Interviewer: The target is the quinol monooxygenase YgiN from Solirubrobacter, and the binder is an antibody Fv. Residues are numbered sequentially along each chain.
Target: MAYDPPVPESVLAITRIHGLAGRRDELRALMQATERAVAQEAGCRTYRFAAMLDDPDEYVHVQEWADEAAWVAHQRSTAFRDYQQALFDLLARPSDMEVHRGATRSRPEPSGLPDPRALD
Starting heavy and light chains: VH: QVQLKESGPGLVQPSQTLSLTCTVSGFSLTNLTLNWVRQATGRGLEWMGGVFSEEYTDYNSALKSRLTITRDTSKSQVFLKMHSLQSEDTATYYCARFGFPDGKSKKDGNAWGQGTTVTVSS VL: DIQMTQSPASLSASLGETVTIECRASEDIFLSLAWYQQKPGKSPQLLIYNAEFLQTGVPSRFSGSGSGTQYSLKINSLQSEDVASYFCQHISDAPHTFGGGTKLELK

Folding the sequences together gives this model.
Amino acid sequence: MAYDPPVPESVLAITRIHGLAGRRDELRALMQATERAVAQEAGCRTYRFAAMLDDPDEYVHVQEWADEAAWVAHQRSTAFRDYQQALFDLLARPSDMEVHRGATRSRPEPSGLPDPRALD
Amino acid sequence: QVQLKESGPGLVQPSQTLSLTCTVSGFSLTNLTLNWVRQATGRGLEWMGGVFSEEYTDYNSALKSRLTITRDTSKSQVFLKMHSLQSEDTATYYCARFGFPDGKSKKDGNAWGQGTTVTVSS
Amino acid sequence: DIQMTQSPASLSASLGETVTIECRASEDIFLSLAWYQQKPGKSPQLLIYNAEFLQTGVPSRFSGSGSGTQYSLKINSLQSEDVASYFCQHISDAPHTFGGGTKLELK
Repeated sequence: MAYDPPVPESVLAITRIHGLAGRRDELRALMQATERAVAQEAGCRTYRFAAMLDDPDEYVHVQEWADEAAWVAHQRSTAFRDYQQALFDLLARPSDMEVHRGATRSRPEPSGLPDPRALD
Repeated sequence: QVQLKESGPGLVQPSQTLSLTCTVSGFSLTNLTLNWVRQATGRGLEWMGGVFSEEYTDYNSALKSRLTITRDTSKSQVFLKMHSLQSEDTATYYCARFGFPDGKSKKDGNAWGQGTTVTVSS
Repeated sequence: DIQMTQSPASLSASLGETVTIECRASEDIFLSLAWYQQKPGKSPQLLIYNAEFLQTGVPSRFSGSGSGTQYSLKINSLQSEDVASYFCQHISDAPHTFGGGTKLELK
């Protein structure tokens, strides 16, 4: 009987970050440097910071890892440690993270419209 | 580098209000998260609360109803006030910073004061 | 609130032994864990940060490990100056709670 091992579950983490207004440029530079460093880590699918439209010192950090092992390896990385240490005094209040495991992932067509040639 | 020093009364009576001061040197208080921690003799460490910014202070829920933590950036000081003292509040009180050091920065993130002992007794 | 459970509460060991102290978090703390040494009458002193990195000046016989909710402090080749209380603490989310401590004594 054939055995198909389970597909590793991806990890999606969403963090809300509250920066100090007086340290905005420093925080954004740290975030950009961290994105560049982490993008090269094995299993990194997404690692992006975005500022909120109505508050330039509020951010959402979206990260997606191919599996739990990649997520744990990231937590041990030099890039993450350097980020954590530099971040500590740049926050107005503690960050808030939620982690999602086992979600179904799909990539629909960008337009959402059927291919016109398929109708022929 | 960052140095923290607690000061306050050594002896207070039950039902009175405790007032403690943490004086910060070697760093600007506007960029410094600070916490209060206490330790009764022979007991563990209890986080009491901390300041992150002028507008954000967080408290241990068990103490929140009688505890206020404030800062005065111009004096480089953080204050603790706790009313309705009881004998269970006898402890050594520390101010502390819990950041992780990077080993190379003069802004090392972890620092503790020497502590100040408060005895609640008539 | 994240609760930290530390074991054992007390520990007796001989010089030269290896000892291990455990710390368990009620939820994932993402390696945001510190270990402290506290000698009688002194404030806590940082030993380990980010679960596994030694603070400057800490002897290499100390090491930390773990991830997720389970972490350990290991002292190789116990020395007389290692007699102290040891505490873990998380700084993942406020409140930044401590483990109950481990009192280490020589046999």

Designer: The structures and the verdicts on binding are all computed; no experiment stands behind any of them.

Interviewer: Can I order heavy D102S/light F30Y without worrying about losing binding? In the starting design, D102 in CDR-H3 only grazes target Q85, while F30 in CDR-L1 packs against target W71, M97 and V99.

Designer: Yes, binding is predicted to improve, so both replacements carry forward into the parent. S102 now packs on Q85, and Y30 keeps its old contacts and adds Q75. Tyrosine probably suits this patch because its ring covers the nonpolar residues while its hydroxyl tolerates polar Q75. The two replacements share the credit.

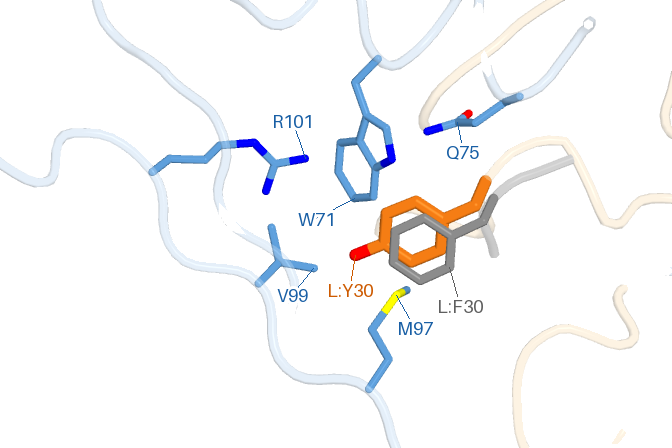
Light F30Y, with the old side chain in gray, the new one in orange and target residues W71, Q75, M97, V99 and R101 in blue. Here and below, any dashes link polar atoms that lie close in one sampled model; the description keeps to bonds found in a majority of the models.

Interviewer: Would heavy N31E/S53M help or hurt the interaction with the target? N31 in CDR-H1 packs on target L20. S53 in CDR-H2 packs on A92, and its side chain hydrogen-bonds to that residue's backbone.

Designer: Hurt, by the prediction, so the parent stands. E31 loses L20 and sits loosely near D89, and M53 trades A92 for L20 and D89. Neighboring T33 and F52 also lose contacts. One likely problem is charge: glutamate and target D89 are both negative.

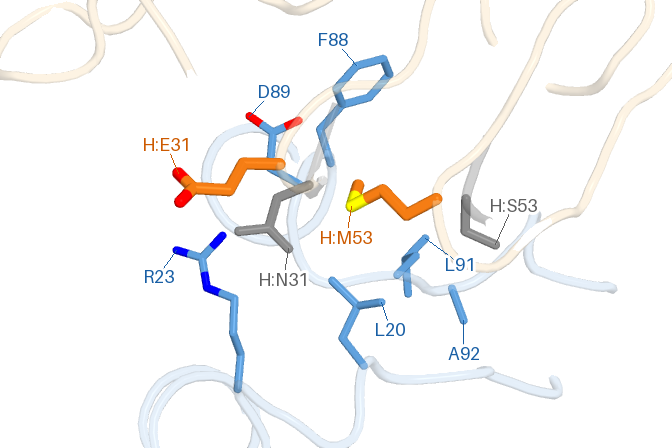
Heavy N31E and S53M near target residues L20, R23, F88, D89, L91 and A92.

Interviewer: What does heavy E55D/light Y30L do to binding? E55 in CDR-H2 forms a salt bridge with target R93, and Y30 packs on W71, Q75, M97 and V99.

Designer: It weakens binding, according to the model, and the parent is unchanged. D55 has no lasting contact with the target, and L30 loses V99. The whole antibody also shifts, which costs S53 its hydrogen bond but gives light E52 a salt bridge with target R81. Aspartate has the same charge as glutamate but is shorter, so it may not reach R93.

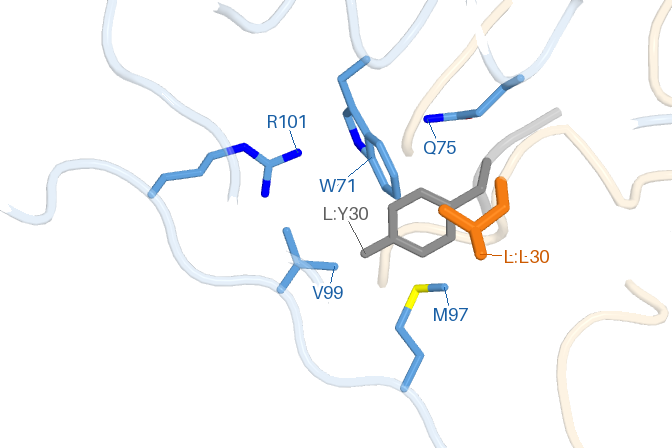
Light Y30L beside target residues W71, Q75, M97, V99 and R101.

Interviewer: Can I order heavy S102A/light Y30L without worrying about losing binding? S102 packs on target Q85, and Y30 has the same four neighbors as before.

Designer: Yes, binding is expected to hold steady, though with no gain the parent keeps its place. A102 hardly reaches Q85, and L30 again gives up V99. Heavy R97 loses F88, while light S67 gains V72. Leucine is still nonpolar enough to cover most of the patch, which may be why so little changes.

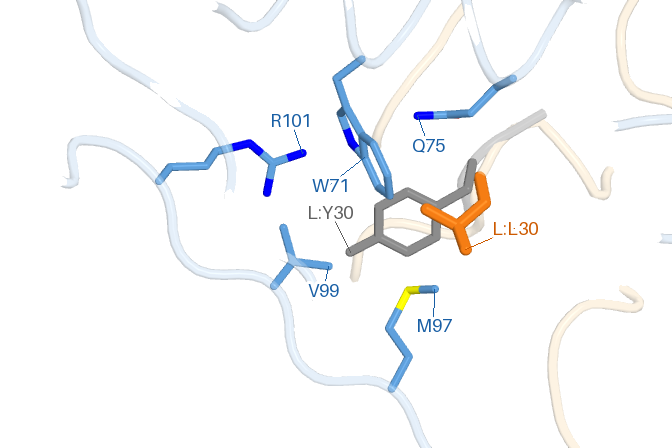
Light Y30L and its surroundings on the target: W71, Q75, M97, V99 and R101.

Interviewer: Would heavy Y56N/light F53P help or hurt the interaction with the target? Y56 in CDR-H2 packs on target R93 and P94, and F53 in CDR-L2 packs on R81.

Designer: Hurt, and badly, in the prediction; the parent stays. The model no longer finds a settled placement for the antibody, so there are no new contacts to read. Both replacements remove an aromatic ring that lay against the target, a plausible cause, but the mutant can't say which loss matters more.

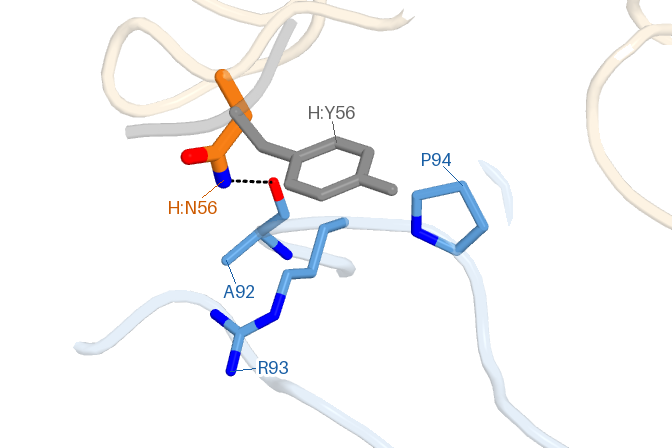
Heavy Y56N with target residues A92, R93 and P94.

Interviewer: What does light D28L/F53Y do to binding? D28 in CDR-L1 forms a salt bridge with target R101, though it also lies near E68, another negative charge. F53 packs on R81.

Designer: It weakens binding severely, by the model's reckoning, and the parent remains. Again the antibody has no reliable placement. Leucine carries no charge to pair with R101, which is the simplest suspect. F53Y keeps the ring, but its own effect is hidden here.

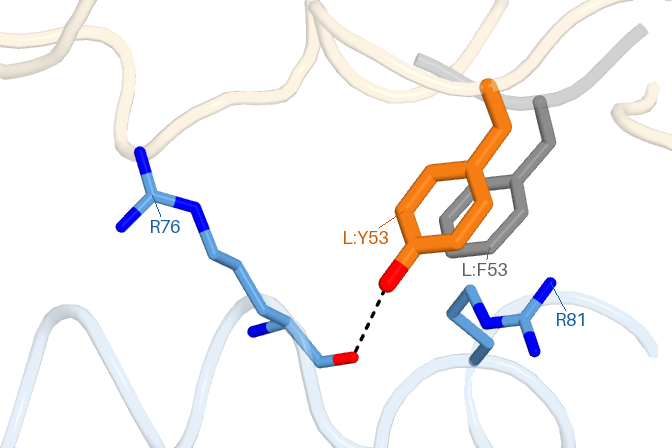
Light F53Y with target residues R76 and R81.

Interviewer: Can I order heavy F52L/light Y30F without worrying about losing binding? F52 in CDR-H2 packs on target L91, A92, R93 and P94; Y30 packs on W71, Q75, M97 and V99.

Designer: No, binding likely drops, so neither replacement is kept. L52 holds on to R93 and P94 but loses L91 and A92. F30 keeps all four of its neighbors. The visible loss is therefore on the heavy chain, perhaps because leucine is smaller than phenylalanine and has no ring, but losing the tyrosine hydroxyl could contribute.

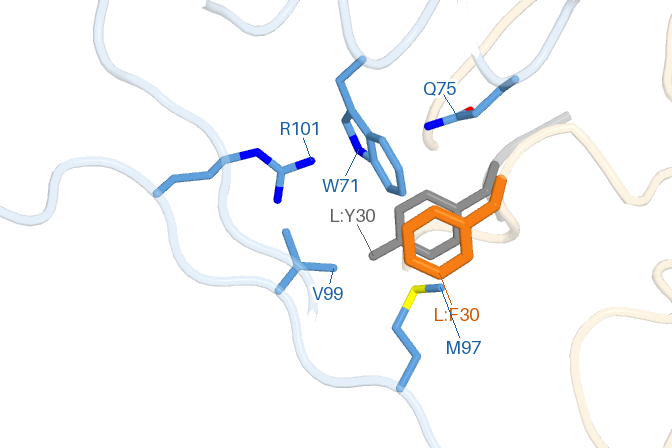
Light Y30F against target residues W71, Q75, M97, V99 and R101.

Interviewer: Would heavy F100P/light Y30S help or hurt the interaction with the target? F100 in CDR-H3 only brushes Q85, and Y30 has its usual four neighbors.

Designer: Hurt, the model says, and the parent holds. P100 gains packing on F88, but S30 has only light contact with W71, Q75 and M97. D28 and S67 on the light chain pick up V99 and V72, while heavy T33 loses F88. Serine is probably too small to fill the space the tyrosine ring occupied.

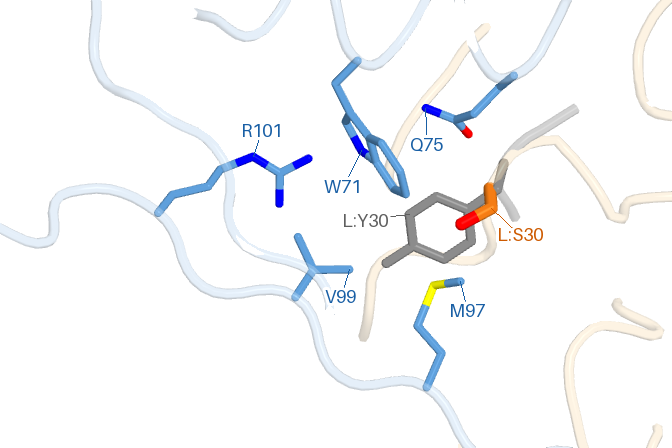
Light Y30S near target residues W71, Q75, M97, V99 and R101.

Interviewer: What does heavy F100L/light Y30S do to binding? The starting contacts are the same: F100 brushes Q85, and Y30 packs on its four neighbors.

Designer: It weakens binding, again as a prediction, and the parent is kept. L100 packs on Q84, yet S30 merely grazes W71 and Q75. Two different partners at position 100 have now failed alongside Y30S, which points toward the small serine without isolating it.

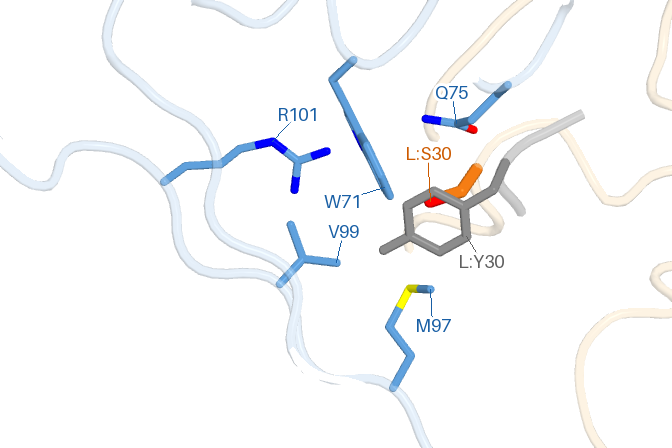
Light Y30S, this time paired with heavy F100L, and target residues W71, Q75, M97, V99 and R101.

Interviewer: Can I order heavy G99F/light D28S without worrying about losing binding? G99 in CDR-H3 lightly touches target F88, and D28 has its salt bridge with R101, with E68 close by.

Designer: No, binding likely drops, and the parent stays as it is. F99 packs on Q85 and F88, and heavy K104 gains D82, but S28 only grazes R101. Uncharged serine can't form the salt bridge, and that loss may outweigh the new heavy-chain packing.

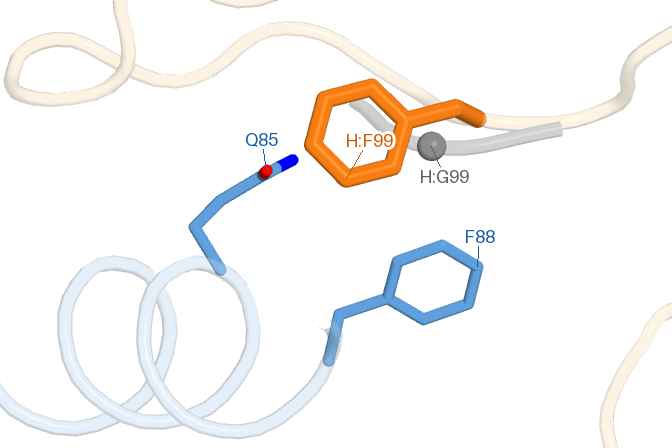
Heavy G99F with target residues Q85 and F88.

Interviewer: Would heavy N31R/G99L help or hurt the interaction with the target? N31 packs on target L20, and G99 lightly touches F88.

Designer: Help, by the prediction, so both replacements join the parent. The R31 side chain hydrogen-bonds to the backbone of F88 and L91 and packs on F88. L99 packs on F88 too, though R97 loses it. Leucine offers F88 a nonpolar surface that glycine lacks, and arginine has the length and polarity for hydrogen bonds. Their separate shares are unknown.

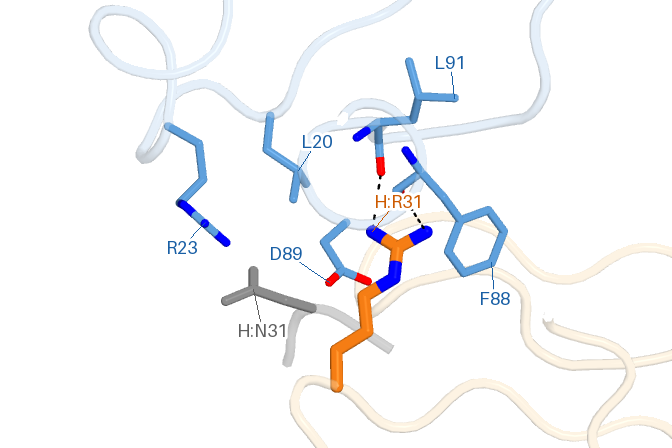
Heavy N31R among target residues L20, R23, F88, D89 and L91.

Interviewer: What does heavy Y56K/light Y30I do to binding? Y56 packs on R93 and P94, and Y30 on W71, Q75, M97 and V99.

Designer: It weakens binding drastically in the model, and the parent is untouched. No dependable placement of the antibody survives. Lysine lacks a ring and brings a positive charge toward target R93, also positive, so repulsion is a reasonable guess. Y30I may add to the damage.

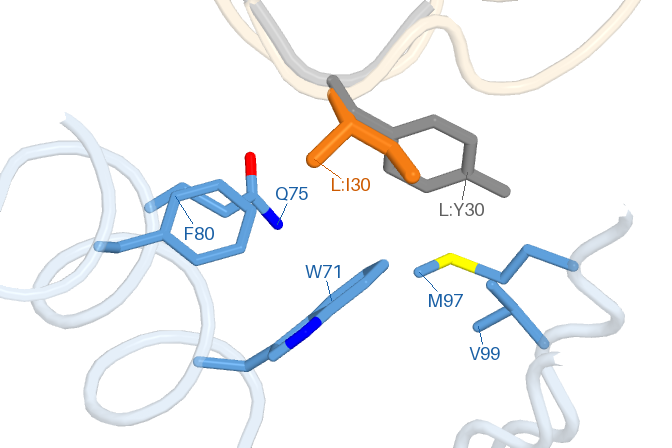
Light Y30I and target residues W71, Q75, F80, M97 and V99.

Interviewer: Can I order heavy F52Y/P101S without worrying about losing binding? F52 now packs on F88, L91, A92, R93 and P94, and P101 in CDR-H3 barely meets Q85.

Designer: No, binding likely drops, so the parent remains. Y52 keeps only R93 and P94. The backbone of S101 gains a hydrogen bond to Q85, which evidently isn't enough. The added hydroxyl may sit poorly among nonpolar F88, L91 and A92.

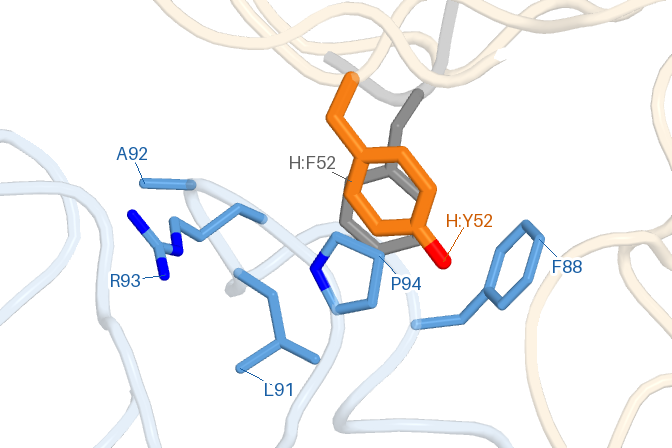
Heavy F52Y with target residues F88, L91, A92, R93 and P94.

Interviewer: Would heavy Y56W/G103P help or hurt the interaction with the target? Y56 packs on R93 and P94, and G103 in CDR-H3 just touches D82.

Designer: Help, as predicted, and both replacements enter the parent. W56 keeps R93 and P94, while P103 packs on T78, R81 and D82. S102 also gains a hydrogen bond to D82, as does the backbone of K104. Tryptophan's larger ring may cover R93 and P94 better, but the new CDR-H3 contacts came at the same time.

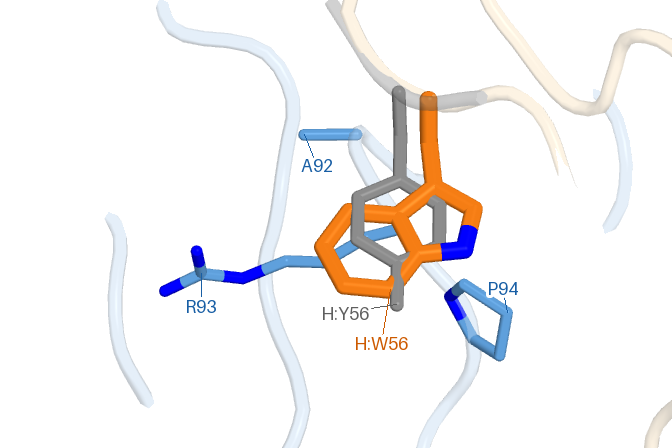
Heavy Y56W over target residues A92, R93 and P94.

Interviewer: What does heavy S53P/light S32Q do to binding? S53 packs on A92 and hydrogen-bonds to its backbone, while S32 in CDR-L1 has no steady contact.

Designer: It strengthens binding, on the model's account, and both replacements are carried forward. P53 packs on L20 and D89, Q32 hydrogen-bonds to Q84, T33 gains hydrogen bonds to D89, and E54 packs on L20. Glutamine's longer polar side chain plausibly reaches Q84 where serine couldn't. M53 also met L20 and D89 in a weaker mutant, so those contacts alone don't explain the gain.

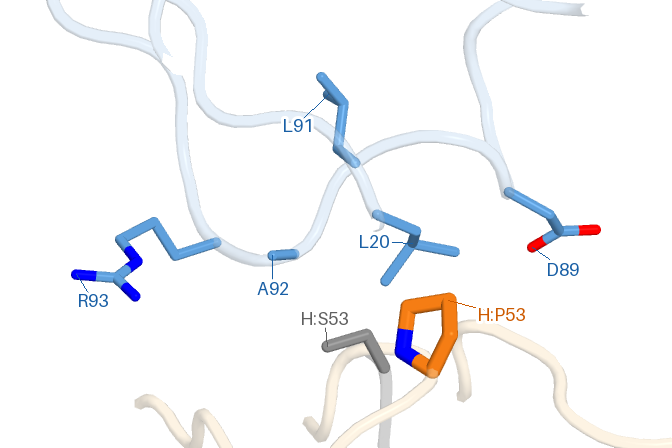
Heavy S53P near target residues L20, D89, L91, A92 and R93.

Interviewer: Which design is the overall best?

Designer: This last one, predicted to bind far better than the start. It carries heavy N31R, S53P, Y56W, G99L, D102S and G103P, and light F30Y and S32Q.
Final heavy and light chains: VH: QVQLKESGPGLVQPSQTLSLTCTVSGFSLTRLTLNWVRQATGRGLEWMGGVFPEEWTDYNSALKSRLTITRDTSKSQVFLKMHSLQSEDTATYYCARFLFPSPKSKKDGNAWGQGTTVTVSS VL: DIQMTQSPASLSASLGETVTIECRASEDIYLQLAWYQQKPGKSPQLLIYNAEFLQTGVPSRFSGSGSGTQYSLKINSLQSEDVASYFCQHISDAPHTFGGGTKLELK

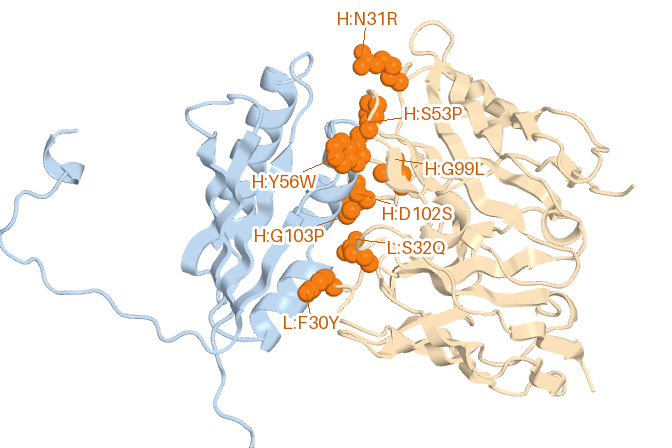
The whole final complex, with the target in pale blue, the binder in pale orange and the side chains that differ from the start as orange spheres.

Interviewer: So what does this target want from a binder?

Designer: The predictions favor aromatic side chains at three positions. Heavy 52 is best left as phenylalanine, since leucine and tyrosine both lose contacts there. Heavy 56 wants a ring against R93 and P94: tryptophan sits in an improved mutant, while asparagine and lysine sit in two of the worst. Light 30 favors tyrosine over W71, Q75, M97 and V99. Leucine may be tolerated, but serine looks too small.

Charge matters too. Light D28 should stay negative for R101, despite nearby E68. Near D89, avoid adding a negative charge at heavy 31; arginine appears in a better mutant, although its contacts are not among the steady ones in the final model. CDR-H3 seems to gain from a nonpolar leucine at 99 facing F88, and from S102, P103 and K104 gathered around D82.

Most of these lessons come from paired replacements, so they are leads to test one at a time, not settled rules.